Researcher: Which surface of the target, a bacterial phosphoribosyltransferase, does this 94-residue minibinder cover?

The target sequence is MNHKNFEEVIQRFREIDIPETFDMIVAIANGGIVPAGILAQRFGLEVHLLKINWRDTKQQPKYDNPKLLAPIDFEYRGRSILLVEDRVKSGTTLKYAMELLKEAKSIKTFAVNGKADYSLYDEACFIFPWIV

The starting binder is SKKELKEELKDTYKLAFNIFKLFAATPEDKKEVKKAAKEAKGLDGKGIKKLLKKVAKKVVKGLDKEAKKLFKNFVKLAFKAIDDLIDLIDAADN

This is the structural model for those sequences.
């Protein structure tokens, strides 16, 4: 499986154009924690955790469907959200998260790899430097 | 289930130790992180947090200003995730 080193991924974060603002960042834990932390520094925003678990550490489904593991513990209604995940394949997790947050003013999605409103990469599966 | 939550906790603190290893500035600090990751296997959630805080303090001392800021963001998020899982595991007992 292909690797990307941390410096090259950080450079992609620096290069990506996100020409809008948000009220908050929501990270889909655990995969979204690292990319959200980087984006939080860039935007000067607080990050909140949405505890959805779909896959184990080997990127295989743990459950038939996405599952909310903990109640939402932050106020999101009427706010603009940047929703962050590390890897998007089918988009099922993002779709589930967007439904949970449907009372937000707006939701834009960010992925390190895969299809989203903003993506660093959209290519074959590779190992993130913070996973290995 | 409680078993699933404990597995999520294990994955979460492993992520935290991986982050510490990425940021550790010296071979000595990287070695300390590896040693701590082994010690974590024998600890409960509270013990894991205490160990993570100890190691994070050592790693952060070796970082420049910009790396410290980014590292602290990751540590804050990882600890939030760990705290939430500990609370869920405790609630499952009650």
């Amino acid at each position: 499986m292909n690797h990307k080193n941390f410096e090259e991924v950080i450079q992609r974060f620096r290069e990506i154009d996100i020409p809008e603002t948000f009220d908050m960042i929501v990270a889909i834990a655990n995969g979204g924690i690292v990319p959200a932390g980087i984006l939080a520094q860039r935007f000067g925003l607080e990050v909140h955790l949405l505890k959805i678990n779909w896959r184990d550490t080997k990127q295989q489904p743990k459950y038939d469907n996405p599952k909310l593991l903990a109640p939402i513990d932050f106020e999101y209604r009427g706010r603009s959200i940047l929703l962050v995940e590390d890897r998007v394949k089918s988009g099922t997790t993002l779709k589930y998260a967007m439904e949970l947050l449907k009372e937000a003013k707006s939701i834009k999605t960010f992925a390190v790899n895969g299809k989203a409103d903003y993506s660093l990469y959209d290519e074959a599966c590779f190992i993130f430097p913070w996973i290995v | 289930s409680k078993k699933e939550l404990k597995e999520e906790l294990k994955d979460t603190y492993k992520l935290a130790f991986n982050i510490f290893k990425l940021f550790a500035a010296t071979p000595e600090d990287k070695k300390e992180v590896k040693k701590a990751a082994k010690e974590a296997k024998g600890l409960d959630g509270k013990g894991i947090k205490k160990l993570l805080k100890k190691v994070a303090k050592k790693v952060v001392k070796g970082l420049d200003k910009e790396a410290k800021k980014l590292f602290k963001n990751f540590v804050k998020l990882a600890f939030k995730a760990i705290d939430d899982l500990i609370d869920l595991i405790d609630a499952a007992d009650n």

Modeller: It covers a hydrophobic patch formed by target Phe6, Ile33, Val34, Ile38, Val47 and Trp130, along with polar neighbours including Asn30, Gln41, Lys51 and Asn53. The binder lays its first and fourth helices across them. All the structures and binding outcomes here are computed predictions, not measurements.

Researcher: How does binding shift, if at all, with E8T in the first helix?

Modeller: Predicted binding shifts sharply downward. Binder Glu8 hydrogen-bonds to target Asn53 and rests against Leu69, whereas the threonine design has no reliable placement. Threonine branches close to the backbone and suits helices poorly, which may matter more than the loss of glutamate's contacts.

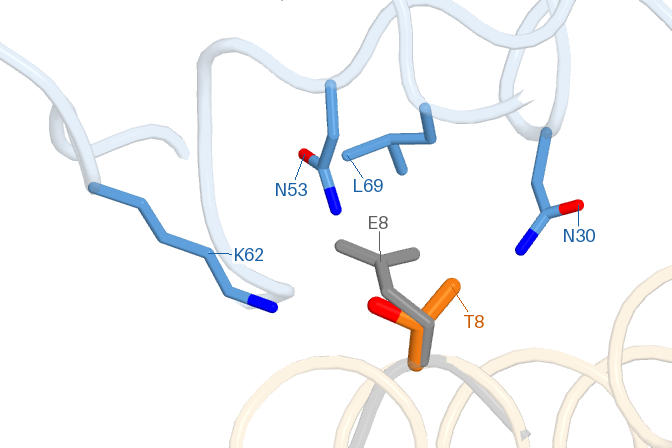
E8T laid onto the earlier pose near target Asn30, Asn53, Lys62 and Leu69, with the old side chain gray, the new one orange and target residues blue. Each close-up shows one of several predicted models, with close polar atoms joined by dashes; the description keeps to bonds found in a majority of the models.

Researcher: If K21Y were made, would the binder lose grip?

Modeller: No, its predicted grip stays about the same. Lys21, in the binder's first helix, only grazes target Val132, and tyrosine finds no lasting contact, so there seems little to lose. The starting design remains the baseline.

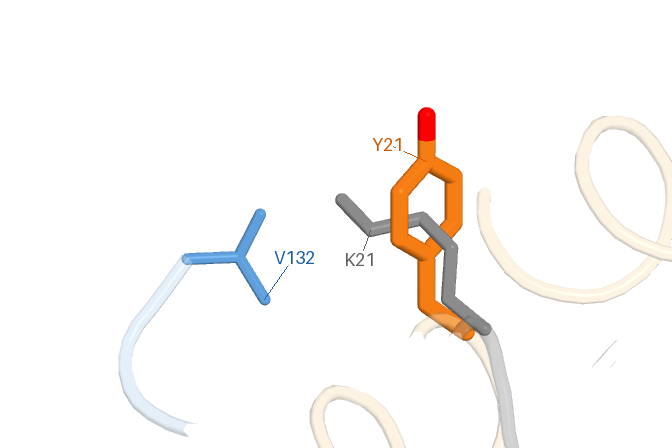
K21Y beside target Val132.

Researcher: Tell me if L77V, in the fourth helix, compromises binding.

Modeller: Yes, predicted binding is severely compromised. Binder Leu77 sits against target Ile33 and Val47, and with valine the binder's position becomes uncertain. Valine is still hydrophobic, but it is shorter and probably cannot reach across to both residues.

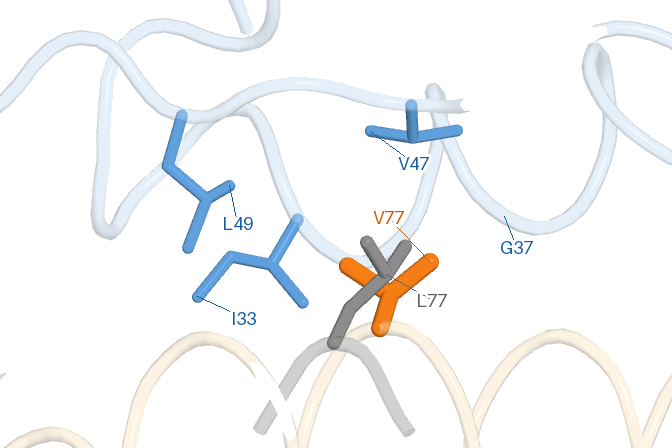
L77V among target Ile33, Gly37, Val47 and Leu49.

Researcher: Does P27K, in the second helix, weaken or strengthen the association?

Modeller: It is predicted to do neither, so the baseline stands. Neither proline nor lysine keeps a contact with the target from this position.

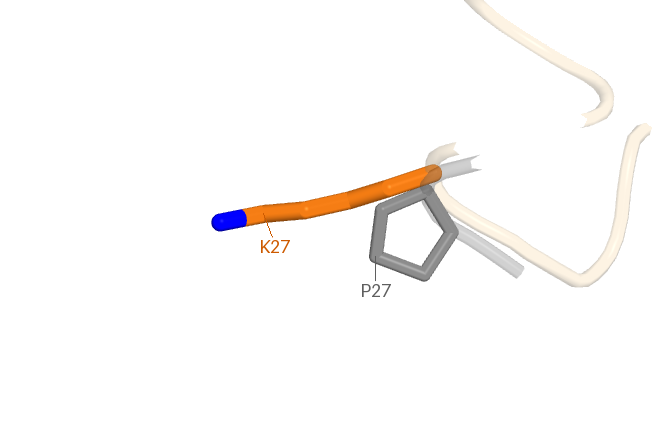
P27K, with no target residue close enough to draw.

Researcher: After the P27D mutation, does binding go down?

Modeller: No, predicted binding goes up, and this design becomes the baseline. Like the proline, binder Asp27 has no stable contact with the target, so contacts don't explain the gain. An effect of negative charge on the binder's own helix could distinguish it from lysine, but that is conjecture.

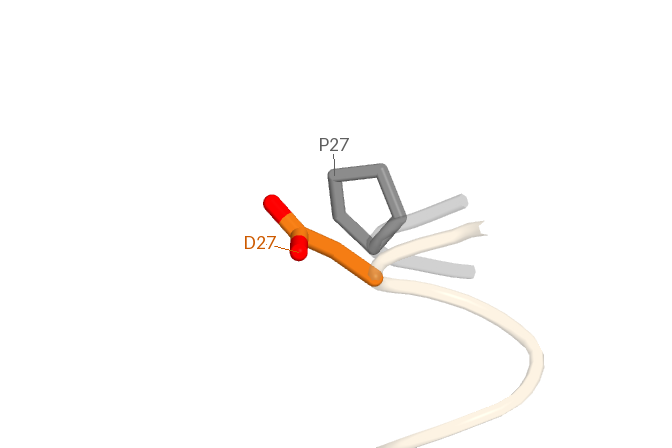
P27D, with no target residue within drawing range.

Researcher: Which way, if any, does binding shift with T12Q?

Modeller: Steeply downward, in the prediction. Thr12, on the binder's first helix, nestles against target Asn30 and hydrogen-bonds to it. The glutamine design yields no trustworthy arrangement. Glutamine can form hydrogen bonds too, so its extra length may be the problem.

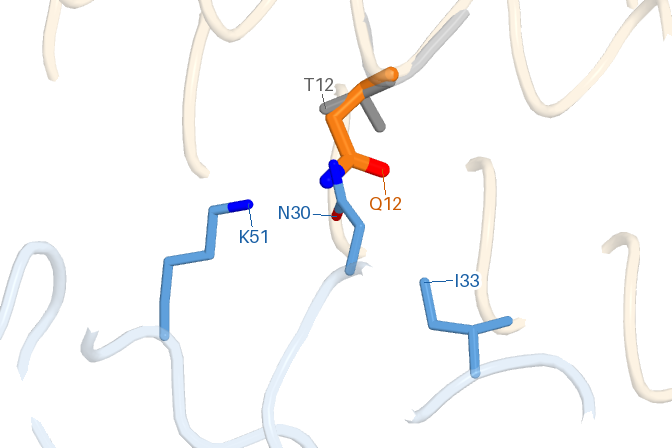
T12Q laid onto the earlier pose, near target Asn30, Ile33 and Lys51.

Researcher: Would the L22F design lose grip on the target?

Modeller: Yes, its modelled grip loosens greatly. Leu22, on the binder's first helix, fits against target Phe6 and Trp130, but with phenylalanine the complex cannot be placed with confidence. Aromatic neighbours don't guarantee room for another ring, and this one is plausibly too bulky.

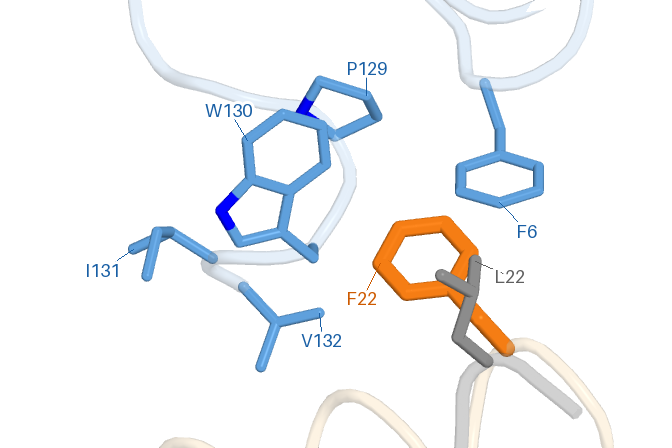
L22F with target Phe6, Pro129, Trp130, Ile131 and Val132.

Researcher: Tell me whether L5N compromises binding.

Modeller: Yes, predicted binding suffers badly. Leu5, in the binder's first helix, has no persistent target contact, and asparagine merely brushes target Leu69, so the contacts leave this unexplained. Asparagine is polar and a weak helix former, and might unsettle the binder's fold.

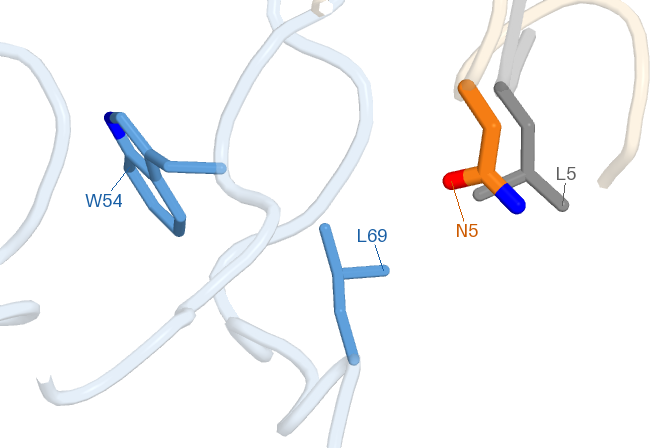
L5N near target Trp54 and Leu69.

Researcher: Does K80Y, in the fourth helix, weaken or strengthen the association?

Modeller: It weakens the computed association. Binder Lys80 lies against target Leu49 and forms a salt bridge with target Asp73. Tyrosine keeps the Leu49 contact, adds target His48 and hydrogen-bonds to Asp73. The added packing and neutral hydrogen bond apparently don't make up for the lost charge pair.

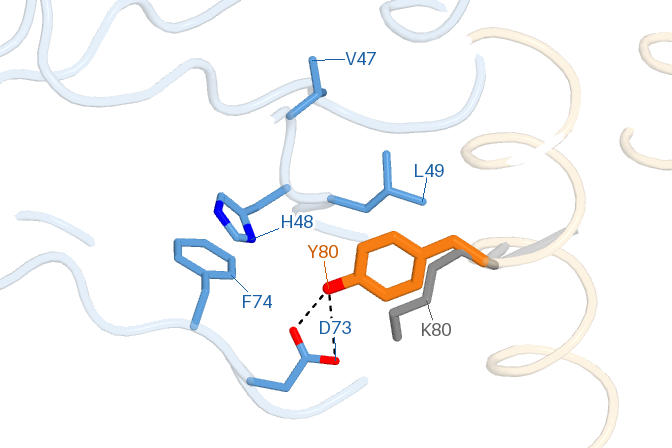
K80Y with target residues including His48, Leu49 and Asp73.

Researcher: With F74I, also in the fourth helix, does binding go down?

Modeller: No, predicted binding rises a great deal, and F74I joins P27D in the baseline. Binder Phe74 presses on target Val34, Gly37 and Ile38, while isoleucine keeps Val34 and Gly37. Elsewhere, binder Lys69 gains contact with target Gln41, and binder Leu77 with target Ala36. The smaller side chain may let the helix settle more snugly against the target's helix.

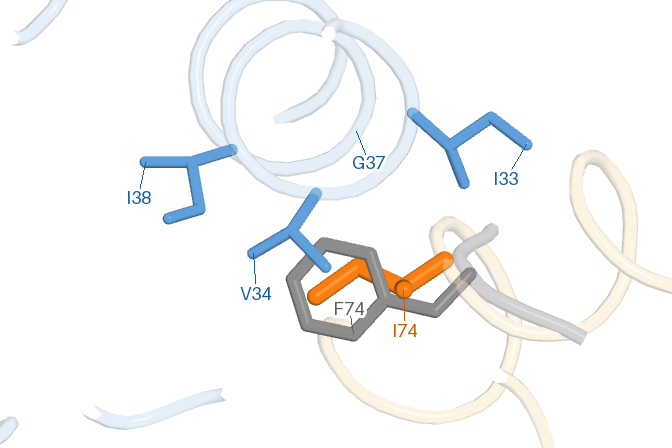
F74I against target Ile33, Val34, Gly37 and Ile38.

Researcher: Does binding shift with E8A?

Modeller: It shows no clear predicted shift, and the mutation isn't kept. Binder Glu8 gives up target Asn53, Leu69 and a salt bridge to Lys62. The alanine and binder Leu85 both meet target Trp54, while binder Asp11 leaves target Thr57. Glutamate's contacts therefore look replaceable. Alanine favors helices, which could explain the contrast with threonine, though the baseline also differs.

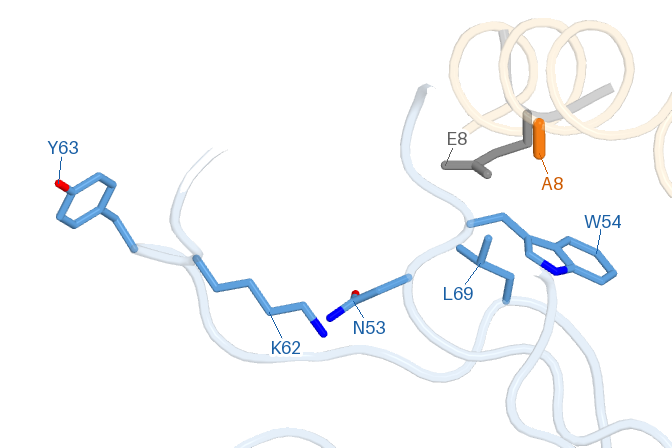
E8A near target Asn53, Trp54, Lys62, Tyr63 and Leu69.

Researcher: Would N73K, in the fourth helix, loosen the grip?

Modeller: No, the expected grip is much the same, and the baseline holds. Binder Asn73 hydrogen-bonds to target Gln41, whereas lysine lies along target Gly37, Ala40 and Gln41. The contacts gained with F74I disappear, so gains and losses may cancel.

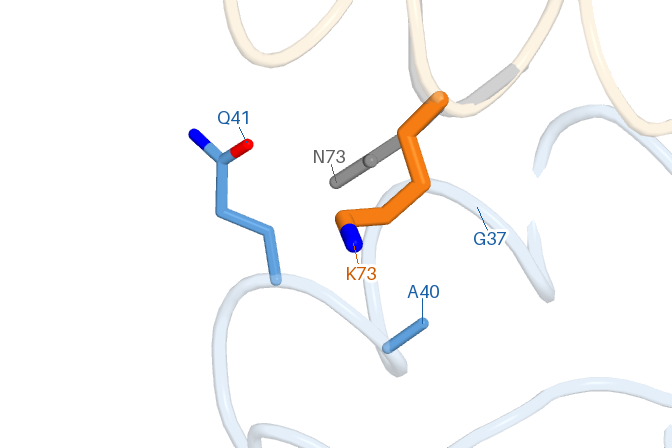
N73K beside target Gly37, Ala40 and Gln41.

Researcher: Tell me if L70N, in the same helix, compromises binding.

Modeller: No, predicted binding is intact, though the mutation isn't carried forward. Binder Leu70 touches target Ile38 and Gln41, and its backbone hydrogen-bonds to Gln41. Asparagine retains only Ile38. Distant contacts rearrange, perhaps compensating: binder Asp11 gains a salt bridge to target Arg55, for instance, although binder Glu4 loses one to target Lys67.

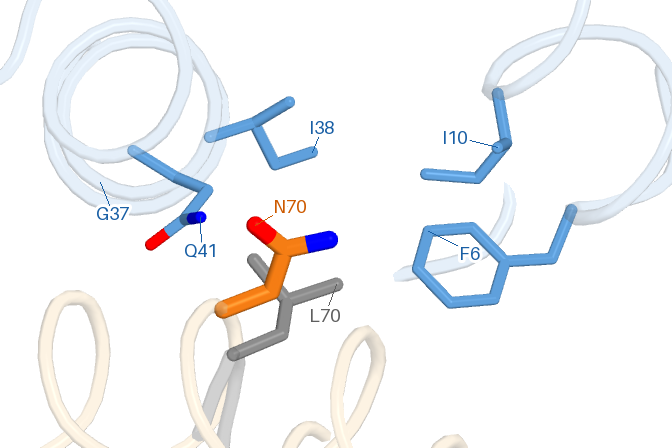
L70N with target Phe6, Ile10, Gly37, Ile38 and Gln41.

Researcher: Does F23L, in the first helix, strengthen or weaken the association?

Modeller: It weakens the modelled association. Both side chains contact target Phe6, but binder Leu15 loses target Ile33 and binder Leu77 loses target Ala36. A new hydrogen bond from binder Glu66 to target Gln41 seems insufficient to compensate. The ring may help seat the wider hydrophobic face.

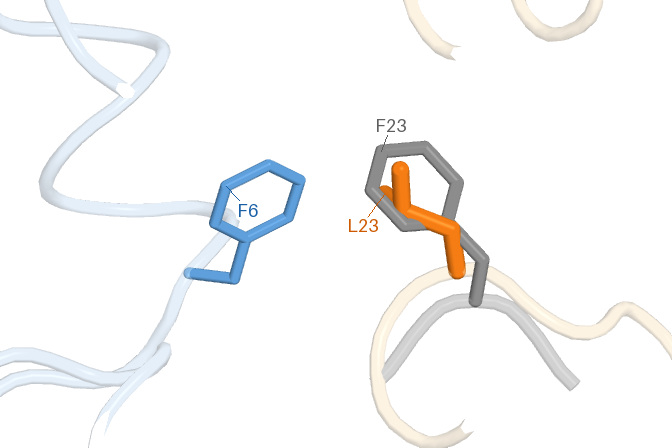
F23L next to target Phe6.

Researcher: After L85D, in the fourth helix, does binding fall?

Modeller: No, it is predicted to rise, and L85D enters the baseline. Binder Leu85 has no settled partner on the target, whereas aspartate forms a salt bridge with target Lys51. Binder Glu8 also gains packing against that lysine, and binder Leu88 against target Leu69, though binder Glu4 loses its bridge to target Lys67. Matching Lys51 with an opposite charge is the likely benefit.

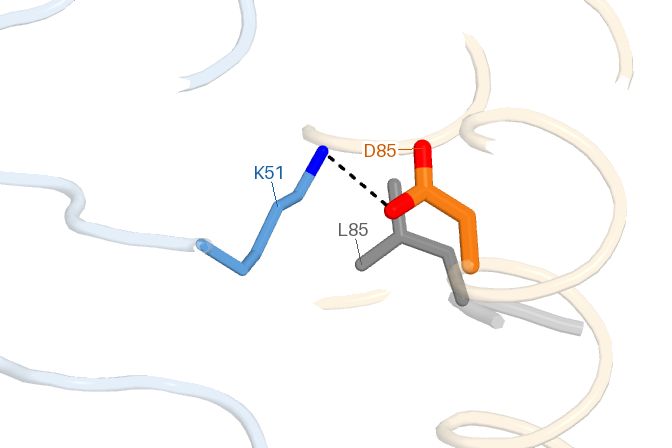
L85D beside target Lys51.

Researcher: How does binding shift, if at all, with D11E in the first helix?

Modeller: It hardly shifts in the prediction, so aspartate stays. Binder Asp11 leans on target Thr57, while the longer glutamate holds no regular contact, and binder Glu8 loses its hydrogen bond to target Asn53. Neither interaction appears essential.

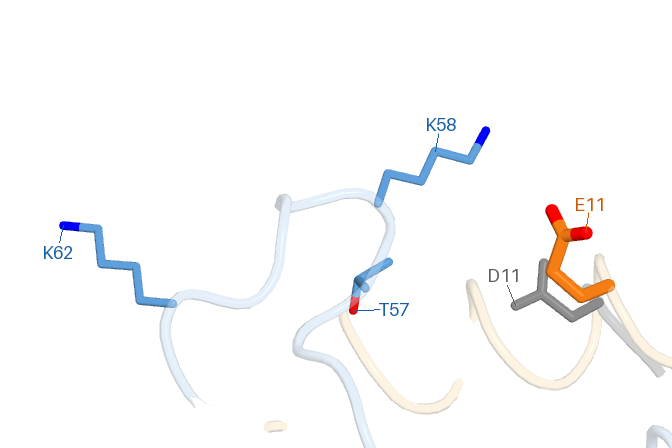
D11E near target Thr57, Lys58 and Lys62.

Researcher: If E8H were made, would the binder lose grip?

Modeller: No, its computed grip stays about level, and the baseline is unchanged. Binder Glu8 now hydrogen-bonds to target Asn30 and Asn53 and pairs with target Lys51 and Lys62. Histidine trades these for packing against target Trp54. As with alanine, that alternative contact may offset the loss.

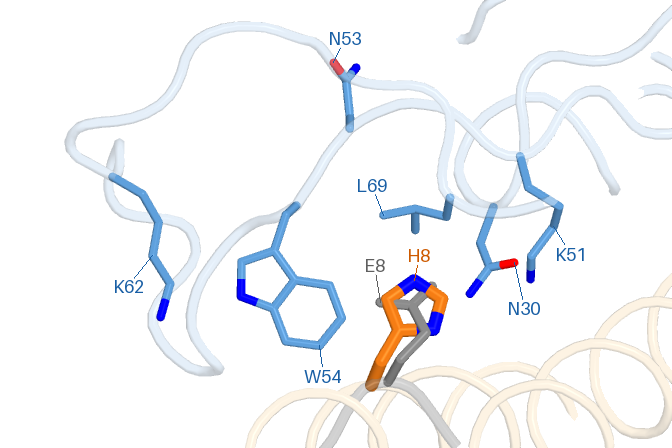
E8H among target Asn30, Lys51, Asn53, Trp54, Lys62 and Leu69.

Researcher: Tell me if N73Y compromises binding.

Modeller: No, predicted binding is essentially unchanged, and asparagine stays. In place of binder Asn73's hydrogen bond to target Gln41, tyrosine covers target Gly37, Ala40 and Val47 and bonds to the Val47 backbone. Binder Thr12 gains a hydrogen bond to target Lys51, but binder Leu70 loses its bond to Gln41 and binder Leu77 leaves target Ala36. As with lysine, this looks like an even trade.

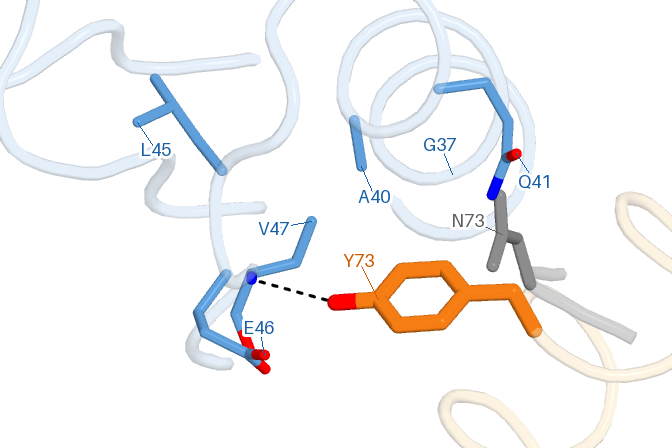
N73Y with target residues including Gly37, Ala40, Gln41 and Val47.

Researcher: Which design is best overall?

Modeller: P27D+F74I+L85D, which is predicted to bind far better than the start and has a confidently modelled interface.

Its sequence is SKKELKEELKDTYKLAFNIFKLFAATDEDKKEVKKAAKEAKGLDGKGIKKLLKKVAKKVVKGLDKEAKKLFKNIVKLAFKAIDDDIDLIDAADN

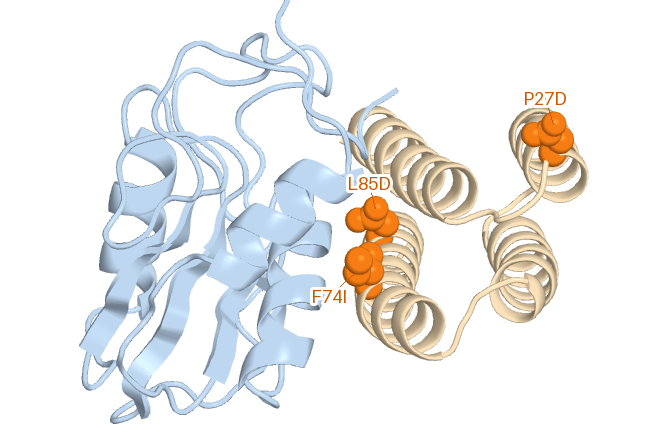
The whole final complex, with the target pale blue, the binder pale orange and the side chains of P27D+F74I+L85D as orange spheres.

Researcher: What does this target want from a binder?

Modeller: The predictions favor a hydrophobic face with closely matched side chains: binder Leu22 against target Phe6 and Trp130, an aromatic Phe23 against Phe6, a compact Ile74 over Val34 and Gly37, and Leu77 reaching Ala36 and Val47. Around that face, they favor a small polar Thr12 for target Asn30 and complementary charges, with binder Lys80 facing target Asp73 and binder Asp85 facing target Lys51. Binder Leu5 and Asp27 are also preferred, for reasons the contacts don't reveal.

Binder positions 8, 11, 21, 70 and 73 tolerate some substitutions without clear gain. The predictions argue against shrinking Leu77 or Phe23, putting phenylalanine at 22 or 74, lengthening Thr12, exchanging Lys80's charge for a ring, or placing weak helix formers at 5 and 8.